Interviewer: The target is a helix-turn-helix transcriptional regulator from Limosilactobacillus fermentum: MKFPQVGLFIRAQRRQRGWTQQELANRAGVTQPMVARIENGDNTRLTTLSRIAAAFDKKINITFTDTDPGGPS

The starting antibody Fv, numbered sequentially along each chain, is: VH: QVQLVQSGAEVKKPGASVKVSCKASGYTFIYYGINWVRQATGQGLEWMGGMFPETGRTGYAQKFQGRVTMTTNTAISTAYMELSSLRSEDTAVYYCVRGYGAPEGRPRWILDAPWGQGTLVTVSS VL: QSVLTQPPSASGTPGQRVTISCSGSSSNIGGNTVSWYQQLPGTAPKLLIYSNNLRSSGVPDRFSGSKSGTSASLAIGGLQSEDEADYYCAAVDDSLGGAPVFGGGTRLTVL

The predicted pose of the binder on its target:
Amino acid sequence: MKFPQVGLFIRAQRRQRGWTQQELANRAGVTQPMVARIENGDNTRLTTLSRIAAAFDKKINITFTDTDPGGPS
Amino acid sequence: QVQLVQSGAEVKKPGASVKVSCKASGYTFIYYGINWVRQATGQGLEWMGGMFPETGRTGYAQKFQGRVTMTTNTAISTAYMELSSLRSEDTAVYYCVRGYGAPEGRPRWILDAPWGQGTLVTVSS
Amino acid sequence: QSVLTQPPSASGTPGQRVTISCSGSSSNIGGNTVSWYQQLPGTAPKLLIYSNNLRSSGVPDRFSGSKSGTSASLAIGGLQSEDEADYYCAAVDDSLGGAPVFGGGTRLTVL
């Protein structure tokens, strides 16, 4: 399963800072090939995303929403 | 703002132990490493060791192996460095430093910012 | 005896450009990024440069870093009296279990 929106966001945040993929990898405590896969939309652990978010001075917020057709929410 | 605030100066006798605290604020504590670097008066910087709070990984410089223990209390975002069997040559300013690197796998201890304000430990008889 | 070698001193006059060298080996600078710290008298070190050539937040663009092979250089253009400080290079050393190593420091005097 791919997550292209997450990958594009991470790439944009990295590029905004002038960081190489290796610099983000160092800051997030992962490998450069892992950063490349995540930026290309590959699946990853929530802990890895949390480390990446921390490297950007950000936090992850995850919300589950109800499925339709149960009515308005 | 990202900040590290250390405990106050200590005066110790040879053979005693000292435990210096470092309270972090302004960032997610468990996703960065905490390192300890010391500097004797008029001397250069010397890395003592580090810890990644997320995994509990520690790494100590060979010179301090067996005398230093680095711990954290993640509930209060605080790191500790304890140095035992103190000698006069341990008189120095001790800094905590936020870092990053590899919390798992092959260790890497990359120093970053901020540095704490420093804690003077004086060892004299 | 630091693992990384820096000149023990450097000097310049206001407005000049000064460079500070940092020499290492393949196990540290050759394979890992270089950082530079400024230490004003009586204060904690302050990060100036990380990842070889990126400036830390709030650091003026007259500070620049570079790396070539197993050596690195810090350049300070438009030298000012407040630049008088000790400067340290640092890098991870793979032969020491990924520990950071420092240069011996360079004391910069502004004449």
């Amino acid at each position: 399963m791919k997550f292209p929106q997450v990958g594009l966001f991470i790439r944009a945040q990295r590029r905004q800072r002038g960081w190489t993929q290796q610099e983000l990898a160092n800051r997030a405590g992962v490998t450069q090939p892992m950063v490349a896969r995540i930026e290309n939309g590959d699946n990853t652990r929530l802990t890895t995303l949390s480390r990446i978010a921390a490297a950007f001075d950000k936090k992850i917020n995850i919300t589950f929403t109800d499925t339709d057709p149960g009515g308005p929410s | 703002q990202v900040q590290l605030v250390q405990s106050g100066a200590e005066v110790k006798k040879p053979g005693a132990s000292v435990k210096v605290s470092c309270k972090a604020s302004g960032y997610t504590f468990i996703y960065y490493g905490i390192n300890w670097v010391r500097q004797a008066t008029g001397q250069g910087l010397e890395w003592m060791g580090g810890m990644f709070p997320e995994t509990g990984r520690t790494g100590y410089a060979q010179k301090f192996q067996g005398r230093v223990t680095m711990t954290t209390n993640t509930a209060i975002s605080t790191a500790y460095m304890e140095l035992s069997s103190l000698r006069s040559e341990d008189t120095a300013v001790y800094y905590c430093v936020r870092g990053y690197g590899a919390p798992e796998g092959r260790p890497r201890w990359i120093l970053d910012a901020p540095w704490g304000q420093g804690t003077l430990v004086t060892v004299s008889s | 005896q630091s693992v990384l070698t820096q000149p023990p001193s450097a000097s310049g006059t206001p407005g000049q450009r000064v460079t500070i060298s940092c020499s290492g080996s393949s196990s540290n600078i050759g394979g890992n990024t270089v950082s530079w710290y400024q230490q004003l008298p009586g204060t904690a070190p302050k990060l100036l440069i990380y990842s070889n050539n990126l400036r830390s937040s709030g650091v003026p663009d007259r500070f620049s870093g570079s790396k070539s092979g197993t050596s690195a250089s810090l350049a300070i253009g438009g030298l000012q009296s407040e630049d008088e400080a000790d400067y340290y290079c640092a890098a991870v050393d793979d032969s020491l279990g990924g520990a950071p190593v420092f240069g011996g420091g360079t004391r910069l005097t502004v004449l």

What is the site like?

Designer: Largely helical. Target Arg27 and Arg51 form salt bridges with the heavy chain, whose CDR-H3 loop lies against Asn26, while the light chain meets Trp19 and Glu23. All structures are computed, and the binding verdicts come from them rather than from measurement.

Interviewer: Does changing heavy glutamate 54 to serine and light tyrosine 50 to threonine reduce affinity?

Designer: Yes, predicted affinity decreases, and no reliable pose emerges. Glu54 pairs with target Arg51, while Tyr50 hydrogen-bonds to target Trp19 and rests against it and Arg27. The variant gives up both a charge and a ring, so either could matter.

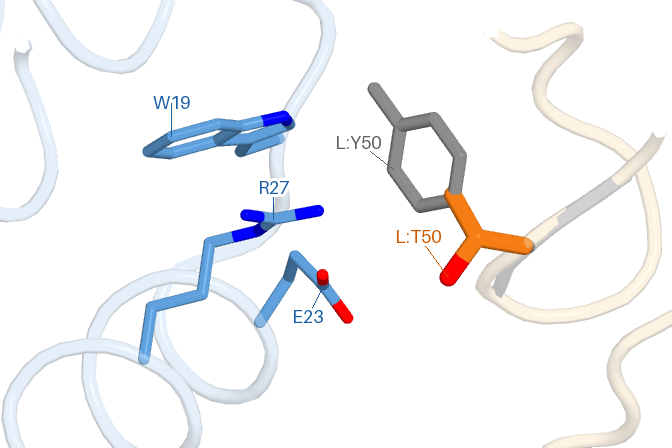
Light tyrosine 50 to threonine, overlaid on the earlier pose, with the old side chain gray, the new orange, and target Trp19, Glu23 and Arg27 blue. Here and below, any dashes link polar atoms that lie close in one sampled model; the discussion ignores those that don't recur across predictions.

Interviewer: Can I order heavy tyrosine 31 to tryptophan without worrying about losing binding?

Designer: No, predicted binding drops. Tyr31 lies against target Ser50, Arg51 and Ala54. Tryptophan yields no dependable pose, perhaps because its double ring is too large there.

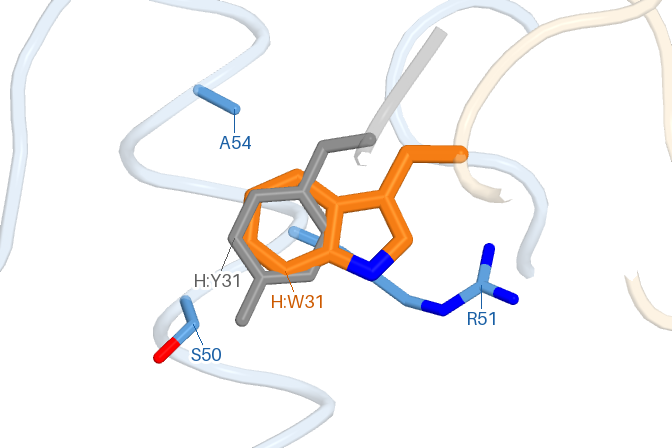
Heavy tyrosine 31 to tryptophan, with target Ser50, Arg51 and Ala54.

Interviewer: Is heavy tyrosine 100 to lysine, with heavy isoleucine 110 to valine, an improvement?

Designer: No, a predicted regression, with the pose uncertain. Tyr100 hydrogen-bonds to target Glu23 and covers Asn26 and Arg27; Ile110 also touches Asn26. Losing the ring or shortening the isoleucine could each loosen that packing.

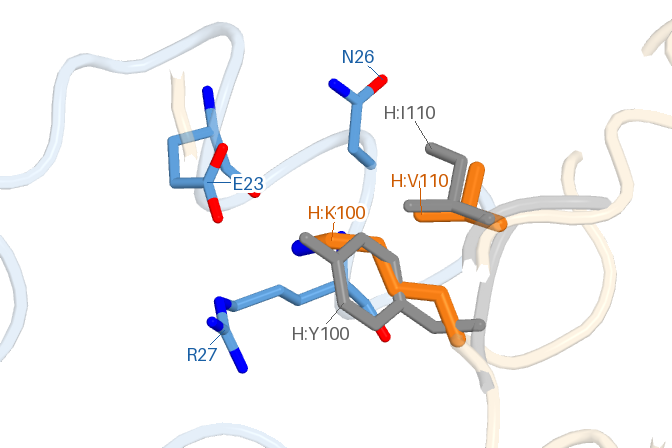
Heavy tyrosine 100 to lysine and isoleucine 110 to valine, overlaid on the earlier pose near target Glu23, Asn26 and Arg27.

Interviewer: What is the net effect of heavy tyrosine 32 to phenylalanine plus heavy tyrosine 100 to arginine?

Designer: A net loss in modelled binding, again without a trustworthy pose. Phenylalanine lacks the hydroxyl Tyr32 offers to the backbone of target Ala54, and arginine may put positive charge beside target Arg27. I cannot separate the two effects.

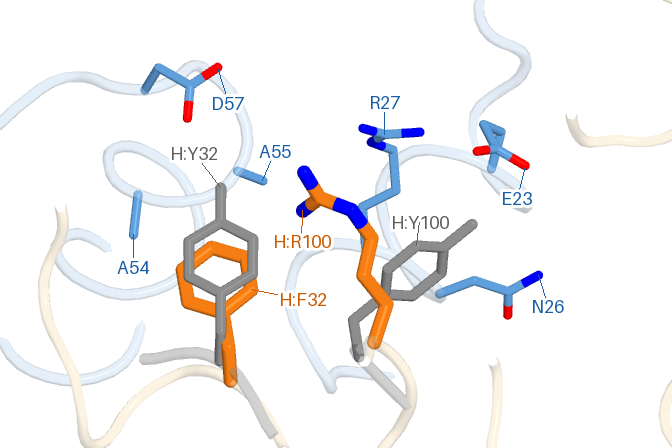
Heavy tyrosine 32 to phenylalanine and tyrosine 100 to arginine, with target Glu23, Arg27 and Ala54 among those drawn.

Interviewer: Does heavy glycine 101 to arginine, with light leucine 54 to phenylalanine, impair binding?

Designer: No, predicted binding improves, and this becomes the reference. Gly101 makes a backbone hydrogen bond with target Asn26; Arg101 instead lies against target Arg51, despite their like charges. Light Phe54 packs against target Gly18, which leucine only brushes. Neighboring CDR-H3 residues gain backbone hydrogen bonds, while heavy Tyr31 and Tyr32 lose contacts. Neither change can take the credit from this alone.

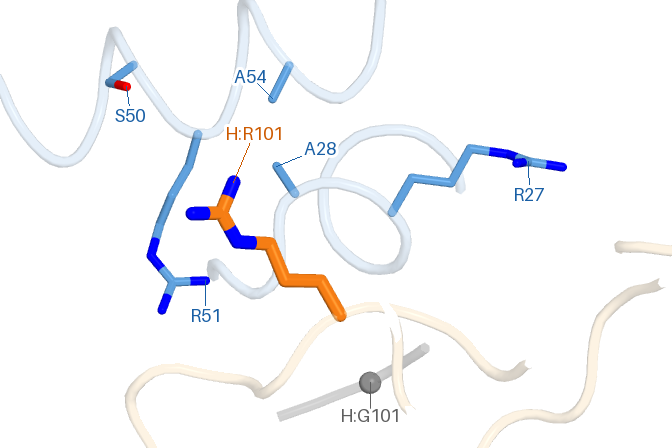
Heavy glycine 101 to arginine near target Arg27, Ala28 and Arg51, with the old binder overlaid on the new pose.

Interviewer: Does heavy isoleucine 110 to alanine reduce affinity?

Designer: Yes, predicted affinity falls sharply, and the pose becomes unreliable. Alanine probably cannot reach target Asn26 as isoleucine does, and may support the loop less well.

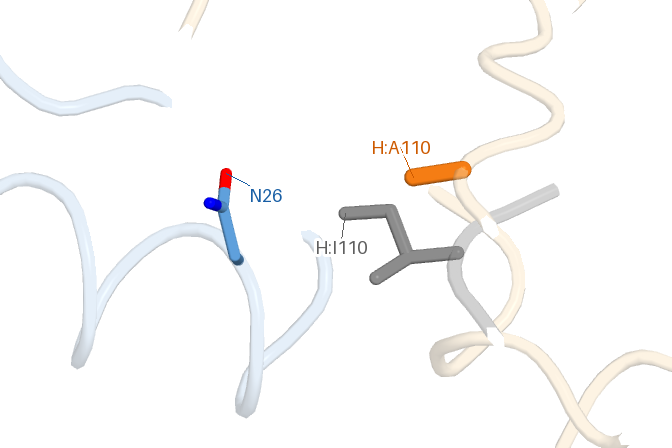
Heavy isoleucine 110 to alanine, with target Asn26.

Interviewer: Can I order heavy arginine 101 to proline without losing binding?

Designer: Yes, binding is predicted to hold steady, though the reference stays. The pose shifts: proline sits against target Arg27, Ala28 and Gly29 rather than Arg51. Heavy Tyr31 regains contacts as CDR-H3 loses others, which may even out.

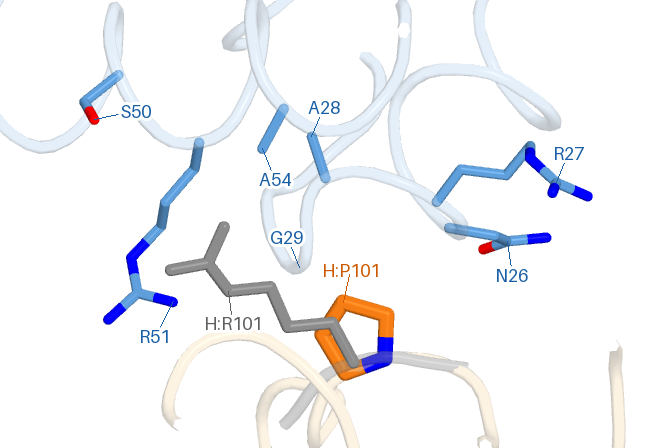
Heavy arginine 101 to proline, with target Arg27, Ala28, Gly29 and Arg51.

Interviewer: Does reverting light phenylalanine 54 to leucine improve binding?

Designer: Yes, a large predicted improvement, giving a new reference. Leucine nestles against target Trp19, whereas phenylalanine meets Gly18; the smaller side chain may fit better. Only heavy Arg101 now differs from the start, so the earlier gain traces to it.

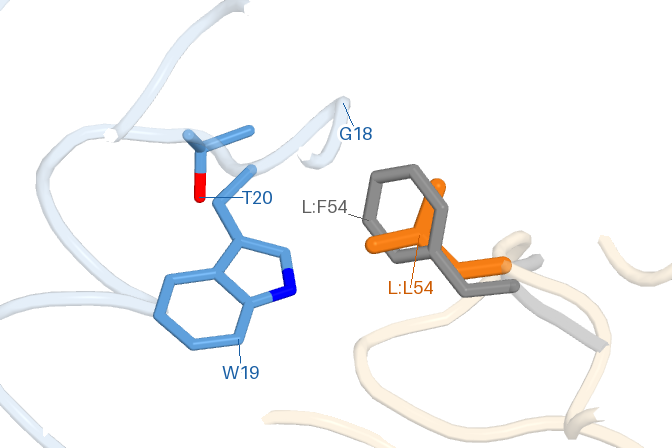
Light phenylalanine 54 to leucine, with target Gly18, Trp19 and Thr20.

Interviewer: What is the net effect of heavy tyrosine 32 to histidine?

Designer: A net gain in predicted binding, and we keep it. Tyr32 by now only grazes target Asp57, while the shorter histidine hydrogen-bonds to the backbone of target Ala54. Heavy Tyr31 regains its packing and heavy Glu54 its salt bridge to target Arg51, apparently outweighing lost bonds from heavy Ala102 and Glu104.

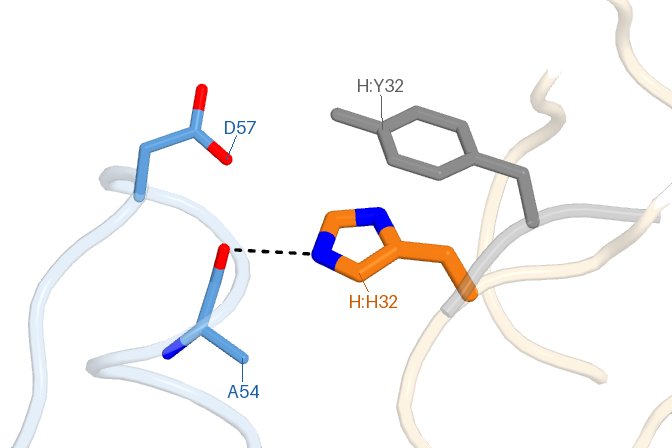
Heavy tyrosine 32 to histidine, with target Ala54 and Asp57.

Interviewer: Does heavy threonine 28 to isoleucine impair binding?

Designer: Yes, modelled binding suffers. Threonine skims target Ala54 and Lys59; isoleucine makes no lasting contact. The pose shifts, restoring those Ala102 and Glu104 bonds but costing the His32 hydrogen bond and some Tyr31 packing, so the harm looks indirect.

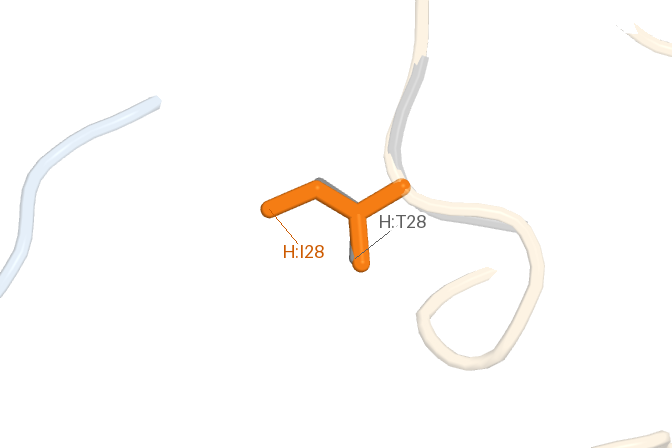
Heavy threonine 28 to isoleucine, with the old binder overlaid on the new pose and no target residue close enough to draw.

Interviewer: Does heavy tyrosine 31 to phenylalanine reduce affinity?

Designer: No, predicted affinity is steady, and the reference keeps tyrosine. Both rings cover target Ser50, Arg51 and Ala54, so the hydroxyl seems dispensable.

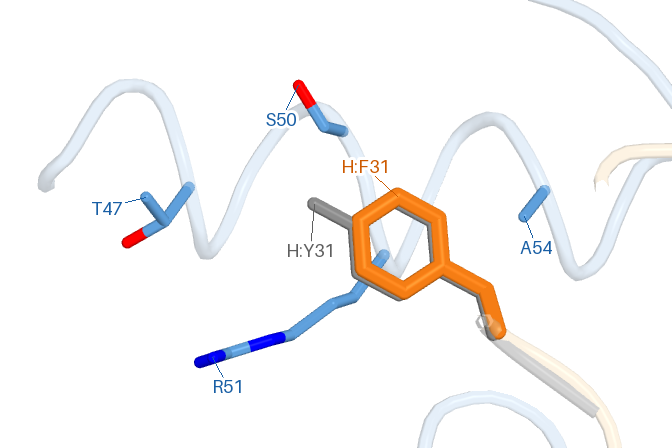
Heavy tyrosine 31 to phenylalanine, with target Thr47, Ser50, Arg51 and Ala54.

Interviewer: Can I safely order light leucine 54 to tyrosine?

Designer: No, binding is expected to drop steeply. Leucine packs against target Gly18 in this reference, and tyrosine hydrogen-bonds to that residue's backbone instead. The contacts don't explain the loss, but phenylalanine also trails leucine, suggesting rings fit poorly here.

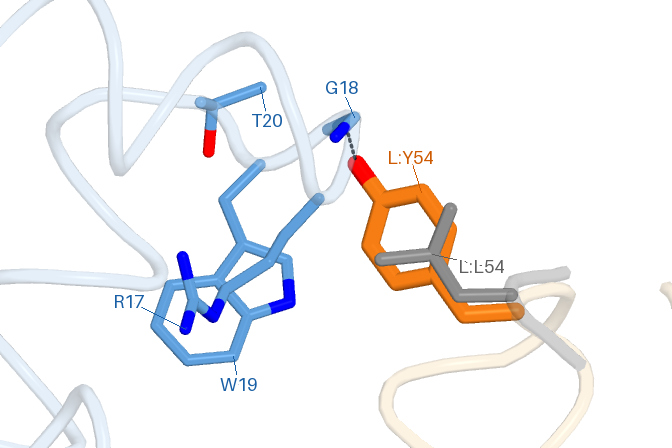
Light leucine 54 to tyrosine, with target Arg17, Gly18, Trp19 and Thr20.

Interviewer: Is light glycine 31 to serine an improvement?

Designer: No, predicted binding is neither better nor worse, so glycine stays. Neither residue makes a consistent target contact.

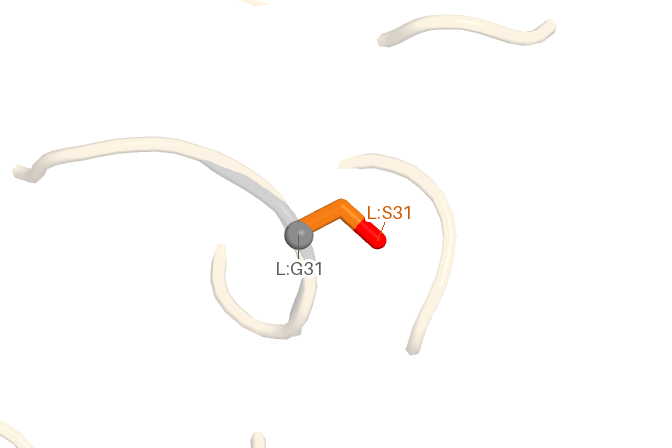
Light glycine 31 to serine, with no target residue close enough to draw.

Interviewer: What is the net effect of heavy tyrosine 31 to phenylalanine together with heavy isoleucine 34 to methionine?

Designer: No net effect is predicted, and neither is kept. Phenylalanine again preserves the packing, and position 34 has no stable target contact either way.

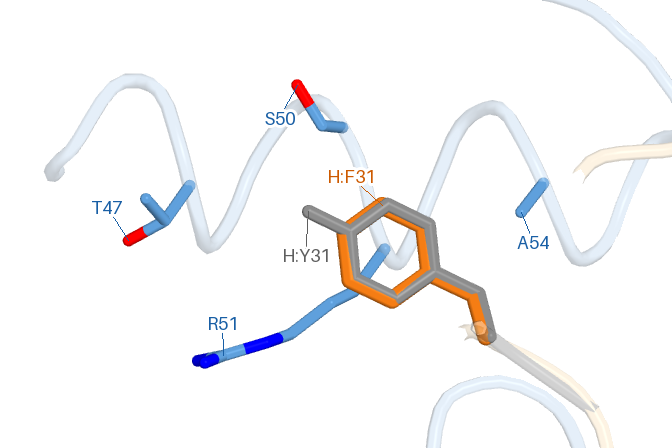
Heavy tyrosine 31 to phenylalanine, with target Thr47, Ser50, Arg51 and Ala54.

Interviewer: Does heavy proline 103 to tyrosine, with heavy arginine 108 to leucine, impair binding?

Designer: Yes, predicted binding is badly impaired. Tyrosine spreads over target Gly29, Val30 and Thr31, where proline just grazes Gly29, and leucine loses arginine's faint touch on target Asn26. Heavy Arg101 also loses its hydrogen bonds to the backbone of target Arg27 and Ala28, so either change may distort the loop.

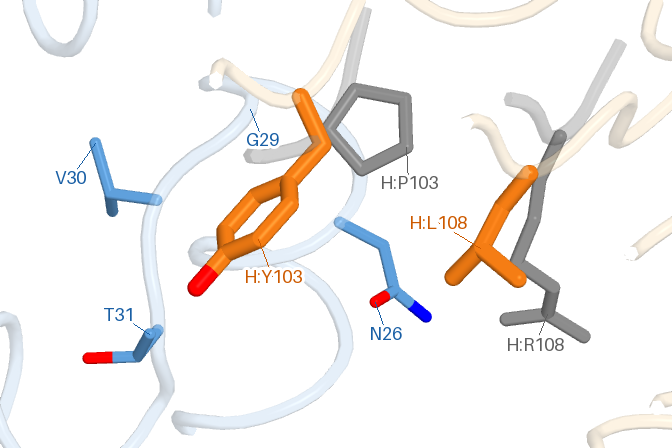
Heavy proline 103 to tyrosine and arginine 108 to leucine, with target Asn26, Gly29, Val30 and Thr31.

Interviewer: Which design is best overall?

Designer: The one carrying heavy glycine 101 to arginine and heavy tyrosine 32 to histidine, confidently modelled and predicted to bind far better than the start: VH: QVQLVQSGAEVKKPGASVKVSCKASGYTFIYHGINWVRQATGQGLEWMGGMFPETGRTGYAQKFQGRVTMTTNTAISTAYMELSSLRSEDTAVYYCVRGYRAPEGRPRWILDAPWGQGTLVTVSS VL: QSVLTQPPSASGTPGQRVTISCSGSSSNIGGNTVSWYQQLPGTAPKLLIYSNNLRSSGVPDRFSGSKSGTSASLAIGGLQSEDEADYYCAAVDDSLGGAPVFGGGTRLTVL

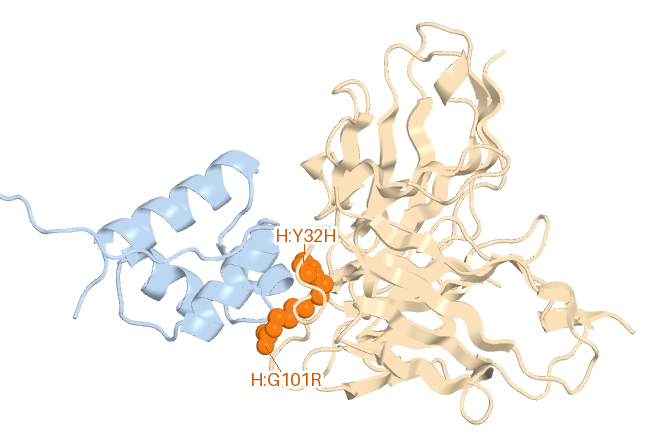
The final complex, target pale blue and binder pale orange, with changed side chains as orange spheres.

Interviewer: What does this target want from a binder?

Designer: The predictions favor a single aromatic ring at heavy 31 and histidine at heavy 32, both facing target Ala54. They favor arginine at heavy 101, bonding to the target backbone from Arg27 to Gly29, though proline matches it in one setting. Heavy 110 suits isoleucine, and light 54 suits leucine.

The best model also has heavy Glu54, Asp112 and Arg98 pairing with target Arg51, Arg27 and Asp57, respectively. Heavy Tyr100 and light Tyr50 both pack against target Arg27, though they are only ever replaced alongside other changes.

The predictions disfavor tryptophan at heavy 31, isoleucine at heavy 28, alanine at heavy 110, rings at light 54, and new CDR-H3 contacts that come at the expense of Arg101's hydrogen bonds.